# Design review: a minibinder for archaeal RNA polymerase subunit H

The starting design was an 82-residue minibinder aimed at subunit H of the archaeal DNA-directed RNA polymerase. Its structures and all effects on binding were computed by structure prediction, and nothing was measured.

Target: MSKQPEHNLVPKHEVLSEEESKKFFESTGLSPDQLPKINSNDAAIKAQKAEAGRVVKITRKSDVDGKSELVYYRVVPE

Starting design: GSRRFLVEVDERELVIMLSIETNGMRVPLFPAKVKSPSREYKEATAREIAEEVRAMGFTKVTESMFLEAMESNDGRSYIDIQ

Predicted structure:
């Protein structure tokens, strides 16, 4: 059974694939220690069982209109 | 490679978006909520941003750099990392 948080204020968290994460770092030139961190045990991603090094795409919907989106990135630390 | 922070004020969402600009790409890092336009809340937000940026390993940043960036005229301000 899927364990998705049912919270109005929790942004969507998408754990990128290993390949997508690698391409993210290659295209940006960043290293994993240059992104903000999110623990694999974080309630927002725990069910996804993310490995260290995975990029997490976070999408926050507008509090004003519920349509606009803010996207930002974190990384799962080792 | 040269890198810059980009501070973008979103007055509609009452959010400061911090991004890193590298290789001609903008990588959004986190939004910081601004509850009020008062100096006290701006200072607290700037401190929060500076703490996060230092935790990422960019140790030469100061709170005042982010405070100044948040008060820019066009809502976009760059901070050189080097």
């Amino acid at each position: 059974m899927s364990k998705q948080p049912e919270h109005n204020l929790v942004p969507k968290h998408e754990v990128l694939s290993e390949e997508e994460s690698k391409k993210f770092f290659e295209s940006t030139g960043l290293s994993p220690d240059q992104l903000p961190k999110i623990n694999s045990n974080d309630a927002a991603i725990k069910a996804q069982k993310a490995e260290a090094g995975r990029v997490v795409k976070i999408t926050r919907k507008s509090d004003v209109d519920g349509k606009s989106e803010l996207v930002y990135y974190r990384v799962v630390p080792e | 490679g040269s890198r810059r922070f980009l501070v973008e004020v979103d007055e509609r969402e009452l959010v400061i978006m911090l991004s890193i600009e590298t290789n001609g790409m903008r990588v959004p890092l986190f939004p910081a909520k601004v509850k009020s336009p008062s100096r006290e809340y701006k200072e607290a937000t700037a401190r929060e941003i500076a703490e996060e940026v230092r935790a990422m390993g960019f140790t030469k940043v100061t709170e005042s750099m982010f405070l100044e960036a948040m008060e820019s005229n066009d809502g976009r301000s760059y901070i050189d990392i080097q």

The binder's third strand lay against the target's V71–Y73 strand, where binder P28 packed and made a backbone hydrogen bond. Binder I20, T22, M25 and V27 covered target F24, S27, T28 and L30, while binder L29, M56 and F58 met the target's Q34–P36 loop. Binder R12, E13 and K33 reached the target's S62–D65 loop.

Each step changed the parent, the best design up to that point.

## Step 1

R3->P + E13->V + P28->A appeared to compromise predicted binding severely, and the parent stayed. No reliable pose emerged. Proline and valine could not reproduce the side-chain hydrogen bonds from binder R3 to target G29 and Q34, or from E13 to target S62. Alanine also offered target V71–Y73 less surface than proline. Any of these could have mattered.

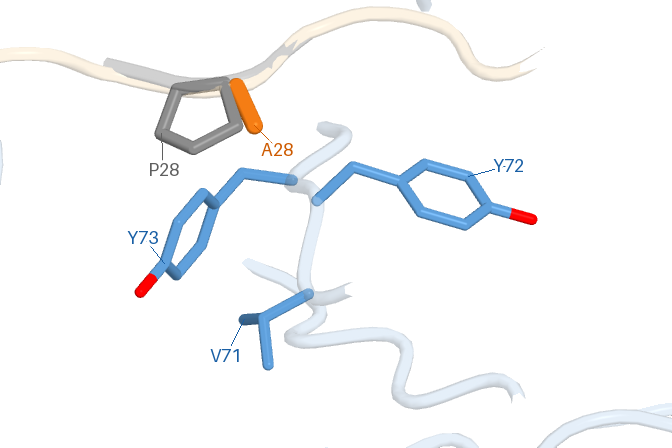
Binder P28->A beside target V71, Y72 and Y73, with the old side chain gray, the new one orange and target residues blue. Throughout, dashed lines are the polar contacts of just the one model drawn; only those that persist from model to model count as bonds in the text.

## Step 2

R12->N + E13->Y was expected to weaken binding, and was dropped. The binder loop lost its salt bridge to target D65 and its hydrogen bond to target S62, and neither new residue found a steady partner. Binder V15 also left target L70, suggesting that the loosening spread into the adjoining strand.

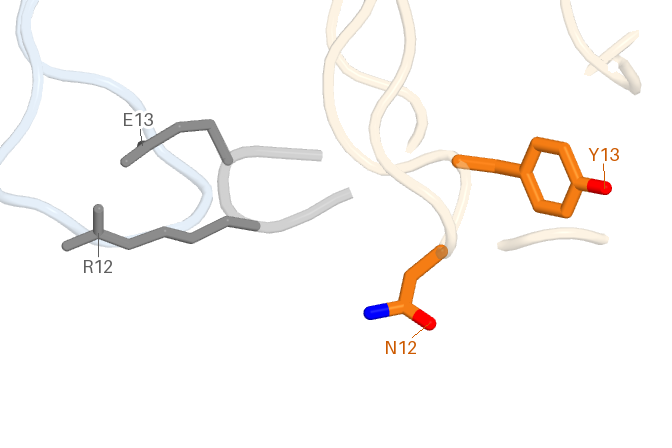
Binder R12->N + E13->Y, with the old binder laid onto the new pose and no target residue close enough to draw.

## Step 3

For the E13->L + P28->G variant, predicted affinity declined steeply, leaving the parent in place. The model could not place the binder with confidence. Leucine gave up the hydrogen bond to target S62, while glycine removed the ring that had packed against target V71–Y73 and probably made the binder strand more flexible.

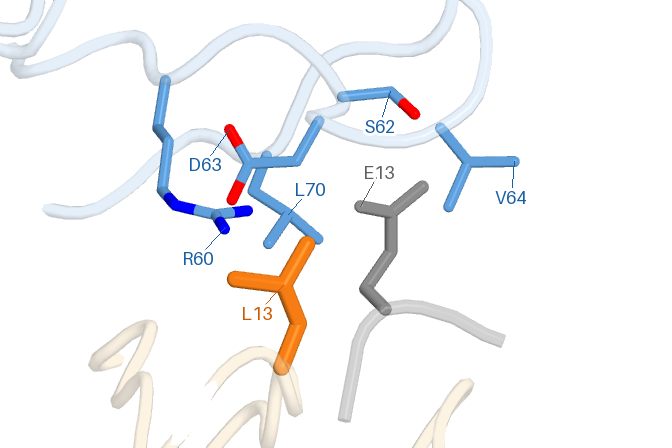
Binder E13->L laid onto the parent's pose, near target R60, S62, D63, V64 and L70.

## Step 4

R12->K + E13->A + M25->K was predicted to reduce affinity relative to the parent, and was set aside. Its pose was uncertain. Lysine kept binder position 12 positive, but alanine could not hydrogen-bond to target S62, and K25 put a charge where methionine had packed on target S27 and T28.

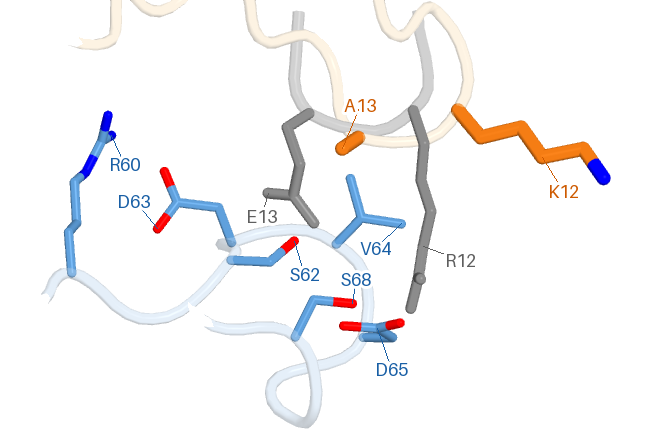
Binder R12->K + E13->A near target R60, S62–D65 and S68.

## Step 5

In the model, E13->L + M25->L appeared to boost binding, and this variant became the parent. Binder L13 traded target S62 for packing on S68, and L25 held target T28 but released S27. Binder L14 gained target V64, and binder P31 gained target R60.

Leucine may have settled the binder loop through nonpolar contact, though neither replacement was tested alone. Its presence here made P28->G the likelier liability in step 3.

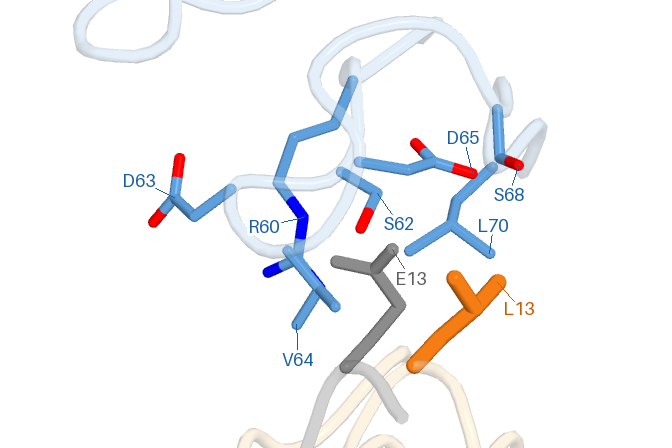
Binder E13->L among target R60, S62–D65, S68 and L70.

## Step 6

L25->M + I49->W was expected to strengthen binding, and both were carried forward. The restored methionine again spanned target S27 and T28. Binder R3 regained its hydrogen bond to target G29, binder L29 made a backbone hydrogen bond to target R74, and binder F30 packed on target P36, although P31 left target R60.

Position 49, in the binder's helix, had no steady target contact before or after, so any contribution from tryptophan was presumably indirect.

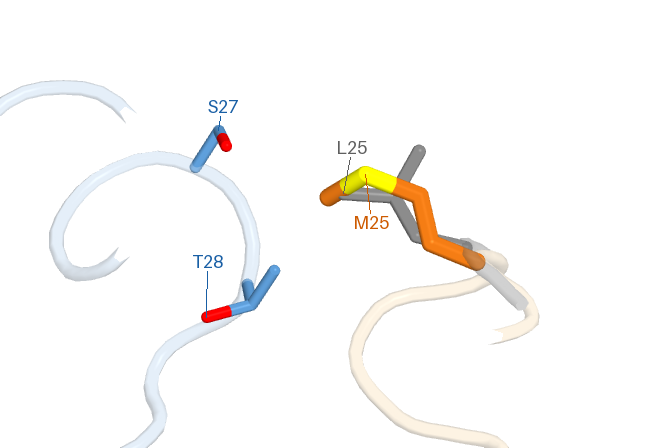
Binder L25->M beside target S27 and T28.

## Step 7

For R12->Q + M56->S, computed affinity fell sharply, and the parent was retained. Neutral glutamine lost the salt bridge to target D65 and only grazed S68. Binder M56 had covered target Q34, L35 and P36, whereas the short serine reached only Q34. New packing of binder L13 and M17 on target L70 evidently did not compensate.

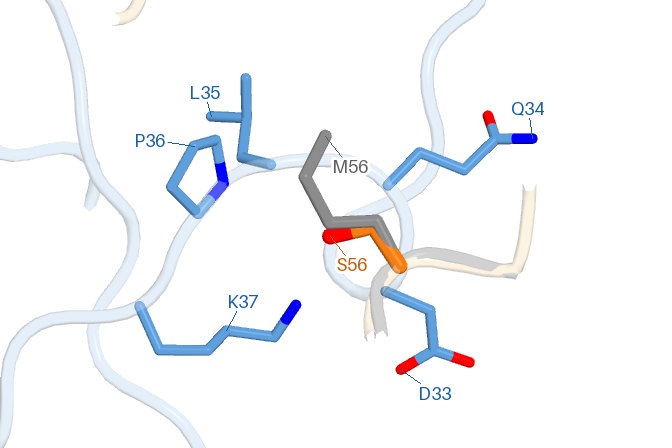
Binder M56->S beside target D33–K37.

## Step 8

F30->G + M56->Q was predicted to roughly preserve affinity, and did not displace the parent. Glycine gave up binder F30's packing on target P36 and R74, and binder K33 lost its salt bridge to target D63. Glutamine kept methionine's contacts with target Q34–P36, suggesting that reach mattered at position 56 and some polarity was tolerated. The contacts did not explain why the losses cost so little.

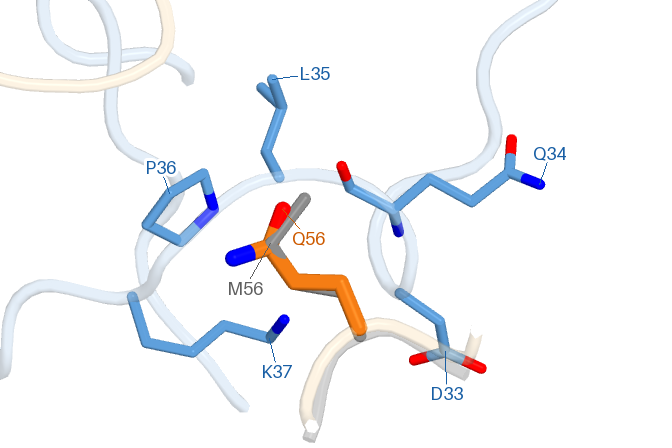
Binder M56->Q beside target D33–K37.

## Step 9

L13->W + F58->Y appeared to compromise modelled binding heavily, so neither was kept. Binder W13 retained target S68 and added L70, while Y58 only brushed target Q34, where phenylalanine had packed. The bulky indole or the added hydroxyl may have fitted poorly, but these modest contact changes did not account for so large a drop.

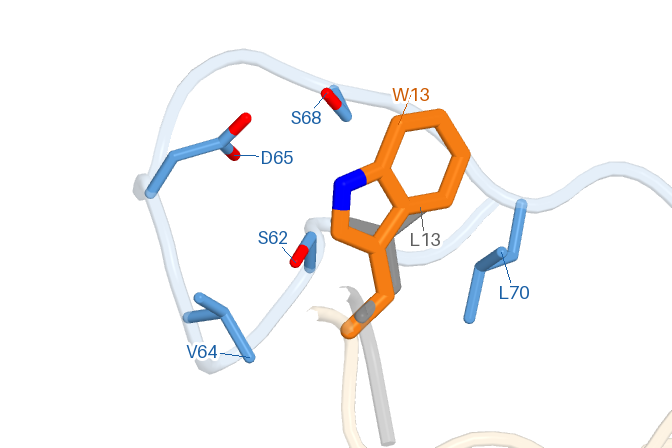
Binder L13->W near target S62, V64, D65, S68 and L70.

## Step 10

E11->K + K33->E + M56->L was expected to weaken binding greatly, and was discarded. No dependable pose remained. Binder E11 had lacked a steady contact, K33 had sat between target R60 and D63, and M56 had covered target Q34–P36. With two charge reversals and a newly branched side chain arriving together, the cause was unresolved.

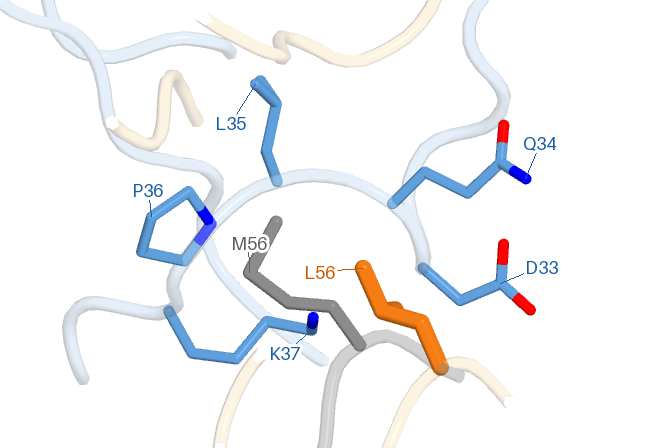
Binder M56->L laid onto the parent's pose, beside target D33–K37.

## Step 11

For R12->F + F30->A, predicted affinity dropped steeply, and the parent stood. Binder F12 merely skimmed target V64 and D65, with no charge to pair with the aspartate. Binder A30 lost the packing on target P36 and R74, and K33 lost target D63. Similar losses at positions 30 and 33 had been tolerated in step 8, pointing toward R12->F as the main cost.

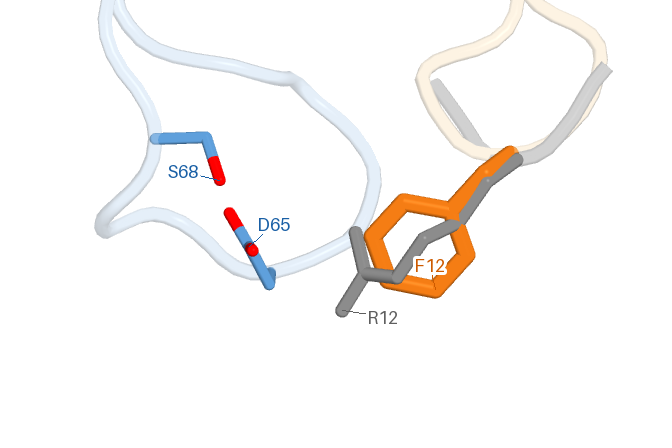
Binder R12->F near target D65 and S68.

## Step 12

M56->L + F58->Q, compared with the parent, was predicted to reduce affinity and was not adopted. Binder L56 kept target Q34–P36 covered, but Q58 had no steady contact. Binder R3 picked up packing on target Q34, yet the loss of the phenyl ring from that residue was the likelier influence on the outcome.

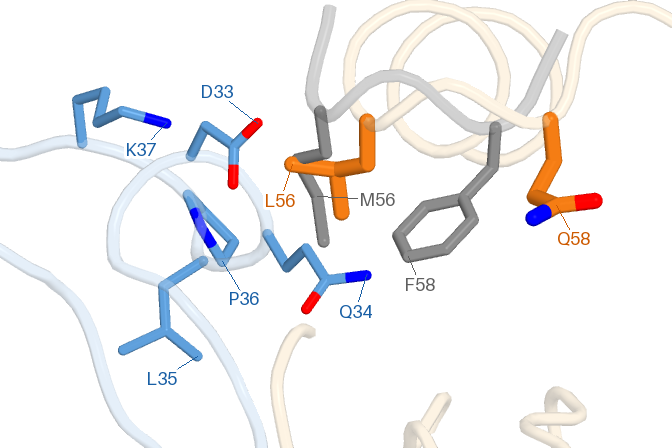
Binder M56->L + F58->Q beside target D33–K37.

## Step 13

P28->L + F58->I appeared to damage predicted binding badly, and the parent was unchanged. Binder L28 packed only on target Y72, losing V71, Y73 and the backbone hydrogen bond. Binder I58 lost target Q34. Binder R3 also released target G29 and binder T22 released target T28, although P31 regained target R60. Proline's compact ring probably helped seat the whole strand.

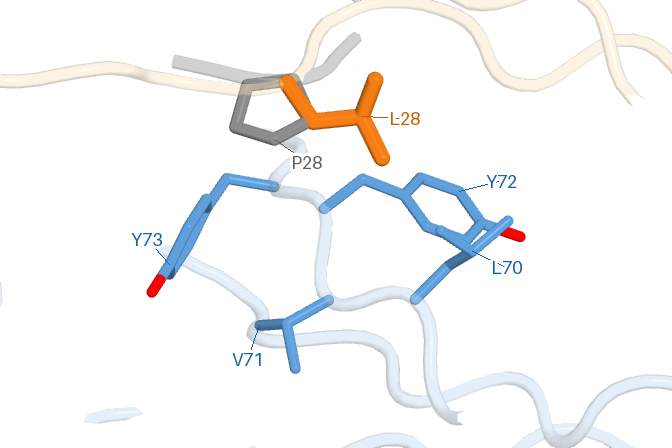
Binder P28->L against target L70–Y73.

## Step 14

R12->L + N23->M was expected to weaken binding markedly, and was rejected. The binder had no trustworthy placement. Leucine could not form binder R12's salt bridge to target D65. Binder N23 had only lightly touched target S27–G29, but methionine removed an amide able to hydrogen-bond with that backbone.

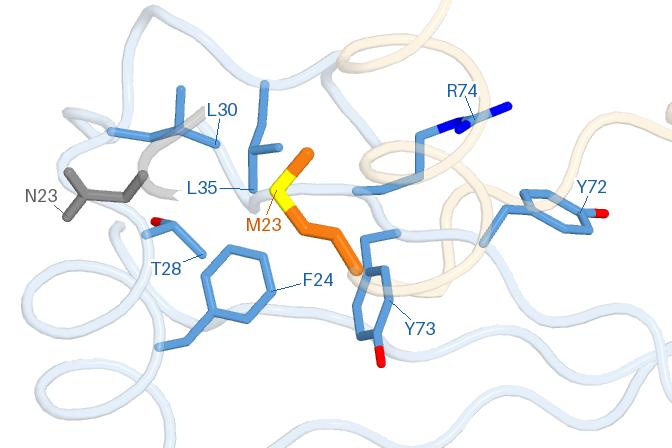
Binder N23->M laid onto the parent's pose, with target F24, T28, L30, L35 and Y72–R74.

## Step 15

For K33->E + N73->D + S77->G, computed affinity improved, giving a new parent. Binder K33 had paired with target D63 while lying near the positive R60. Glutamate reversed this, packing and forming a salt bridge with R60 while lying near the negative D63. Binder V27 lost target T28.

R60 may have been the better partner, but binder positions 73 and 77, which had no steady target contact, could have helped indirectly. The result also suggested that K33->E alone had not caused the drop in step 10.

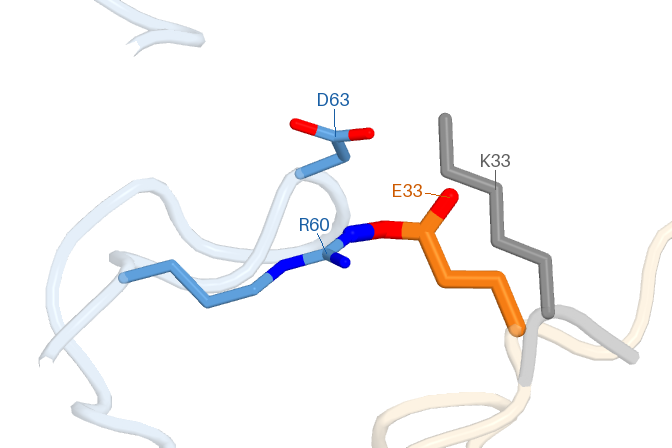
Binder K33->E beside target R60 and D63.

## Step 16

R3->Y + P28->E + E33->A was predicted to cut affinity far below the parent's, and was abandoned. No convincing pose was found. The replacements removed the binder arginine that had bonded to target G29 and Q34, put a charge against target V71–Y73, and deleted the salt bridge to target R60. Their effects could not be separated.

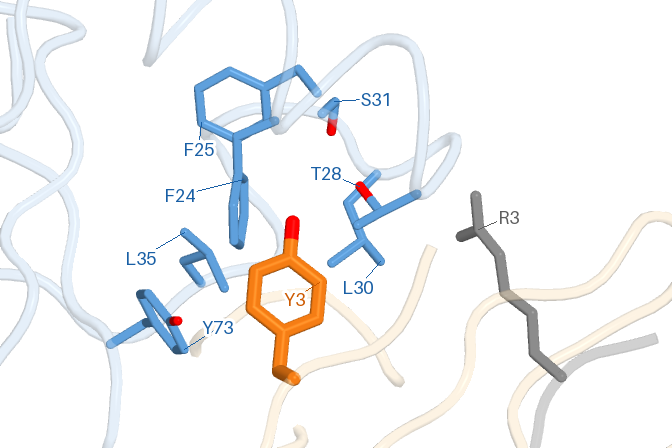
Binder R3->Y laid onto the parent's pose, with target F24, F25, T28, L30, S31, L35 and Y73.

## Step 17

In the model, L29->G + P31->A appeared to impair binding severely, so the parent was kept. The pose was again unreliable. Binder L29 had packed on target P36 and bonded through its backbone to R74, while P31 had rested on target Y72. The smaller residues probably both removed packing surface and loosened the strand.

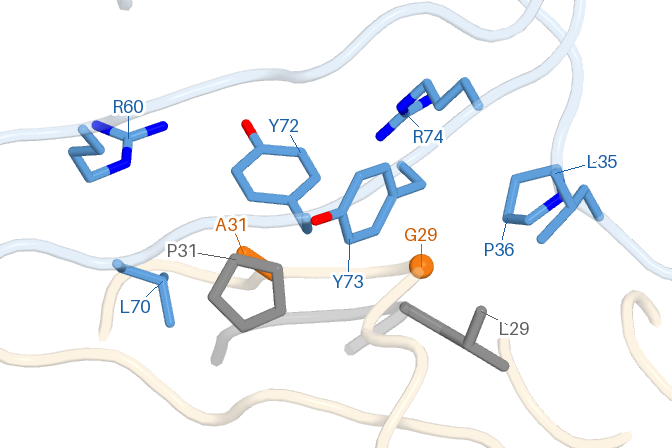
Binder L29->G + P31->A near target L35, P36, R60, L70 and Y72–R74.

## The final design

The best design came from step 15 and differed from the start by E13->L + K33->E + I49->W + N73->D + S77->G. It was predicted to bind far better than the start, with a confidently modelled interface.

Final design: GSRRFLVEVDERLLVIMLSIETNGMRVPLFPAEVKSPSREYKEATAREWAEEVRAMGFTKVTESMFLEAMESDDGRGYIDIQ

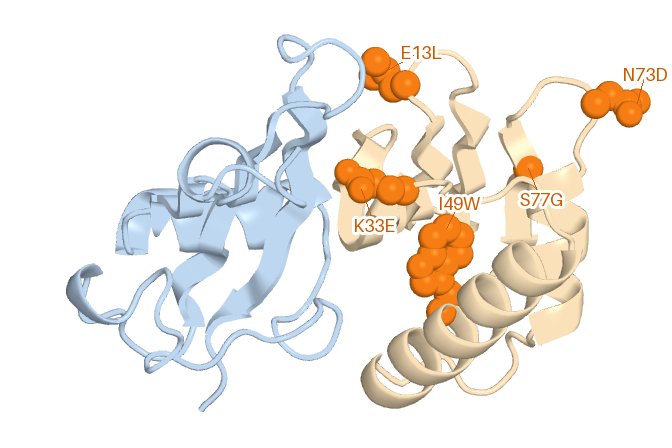
The final complex, with the target pale blue, the binder pale orange and side chains that differ from the start as orange spheres.

## What this target wants

The predictions favored a binder strand laid along target V71–R74, with proline at binder position 28, leucine at 29 and proline at 31, and backbone hydrogen bonds to target Y73 and R74. Binder I20, T22, M25 and V27 supplied mostly nonpolar cover for target F24, S27, T28 and L30, edged by hydrogen bonds from binder R3, T22 and N23.

At target Q34–P36, they favored phenylalanine at binder position 58 and a side chain with enough reach at 56, where methionine, glutamine and leucine all kept the contacts. Binder F30 seemed more dispensable. Across the target's R60–S68 stretch, they favored binder R12 for target D65, L13 for S68 and E33 for R60.

Every variant that replaced binder R12, P28 or F58 was predicted to bind less well, as were those with serine at 56 or smaller residues at 29 and 31. These are the changes to avoid first, bearing in mind that each was tested only alongside other replacements.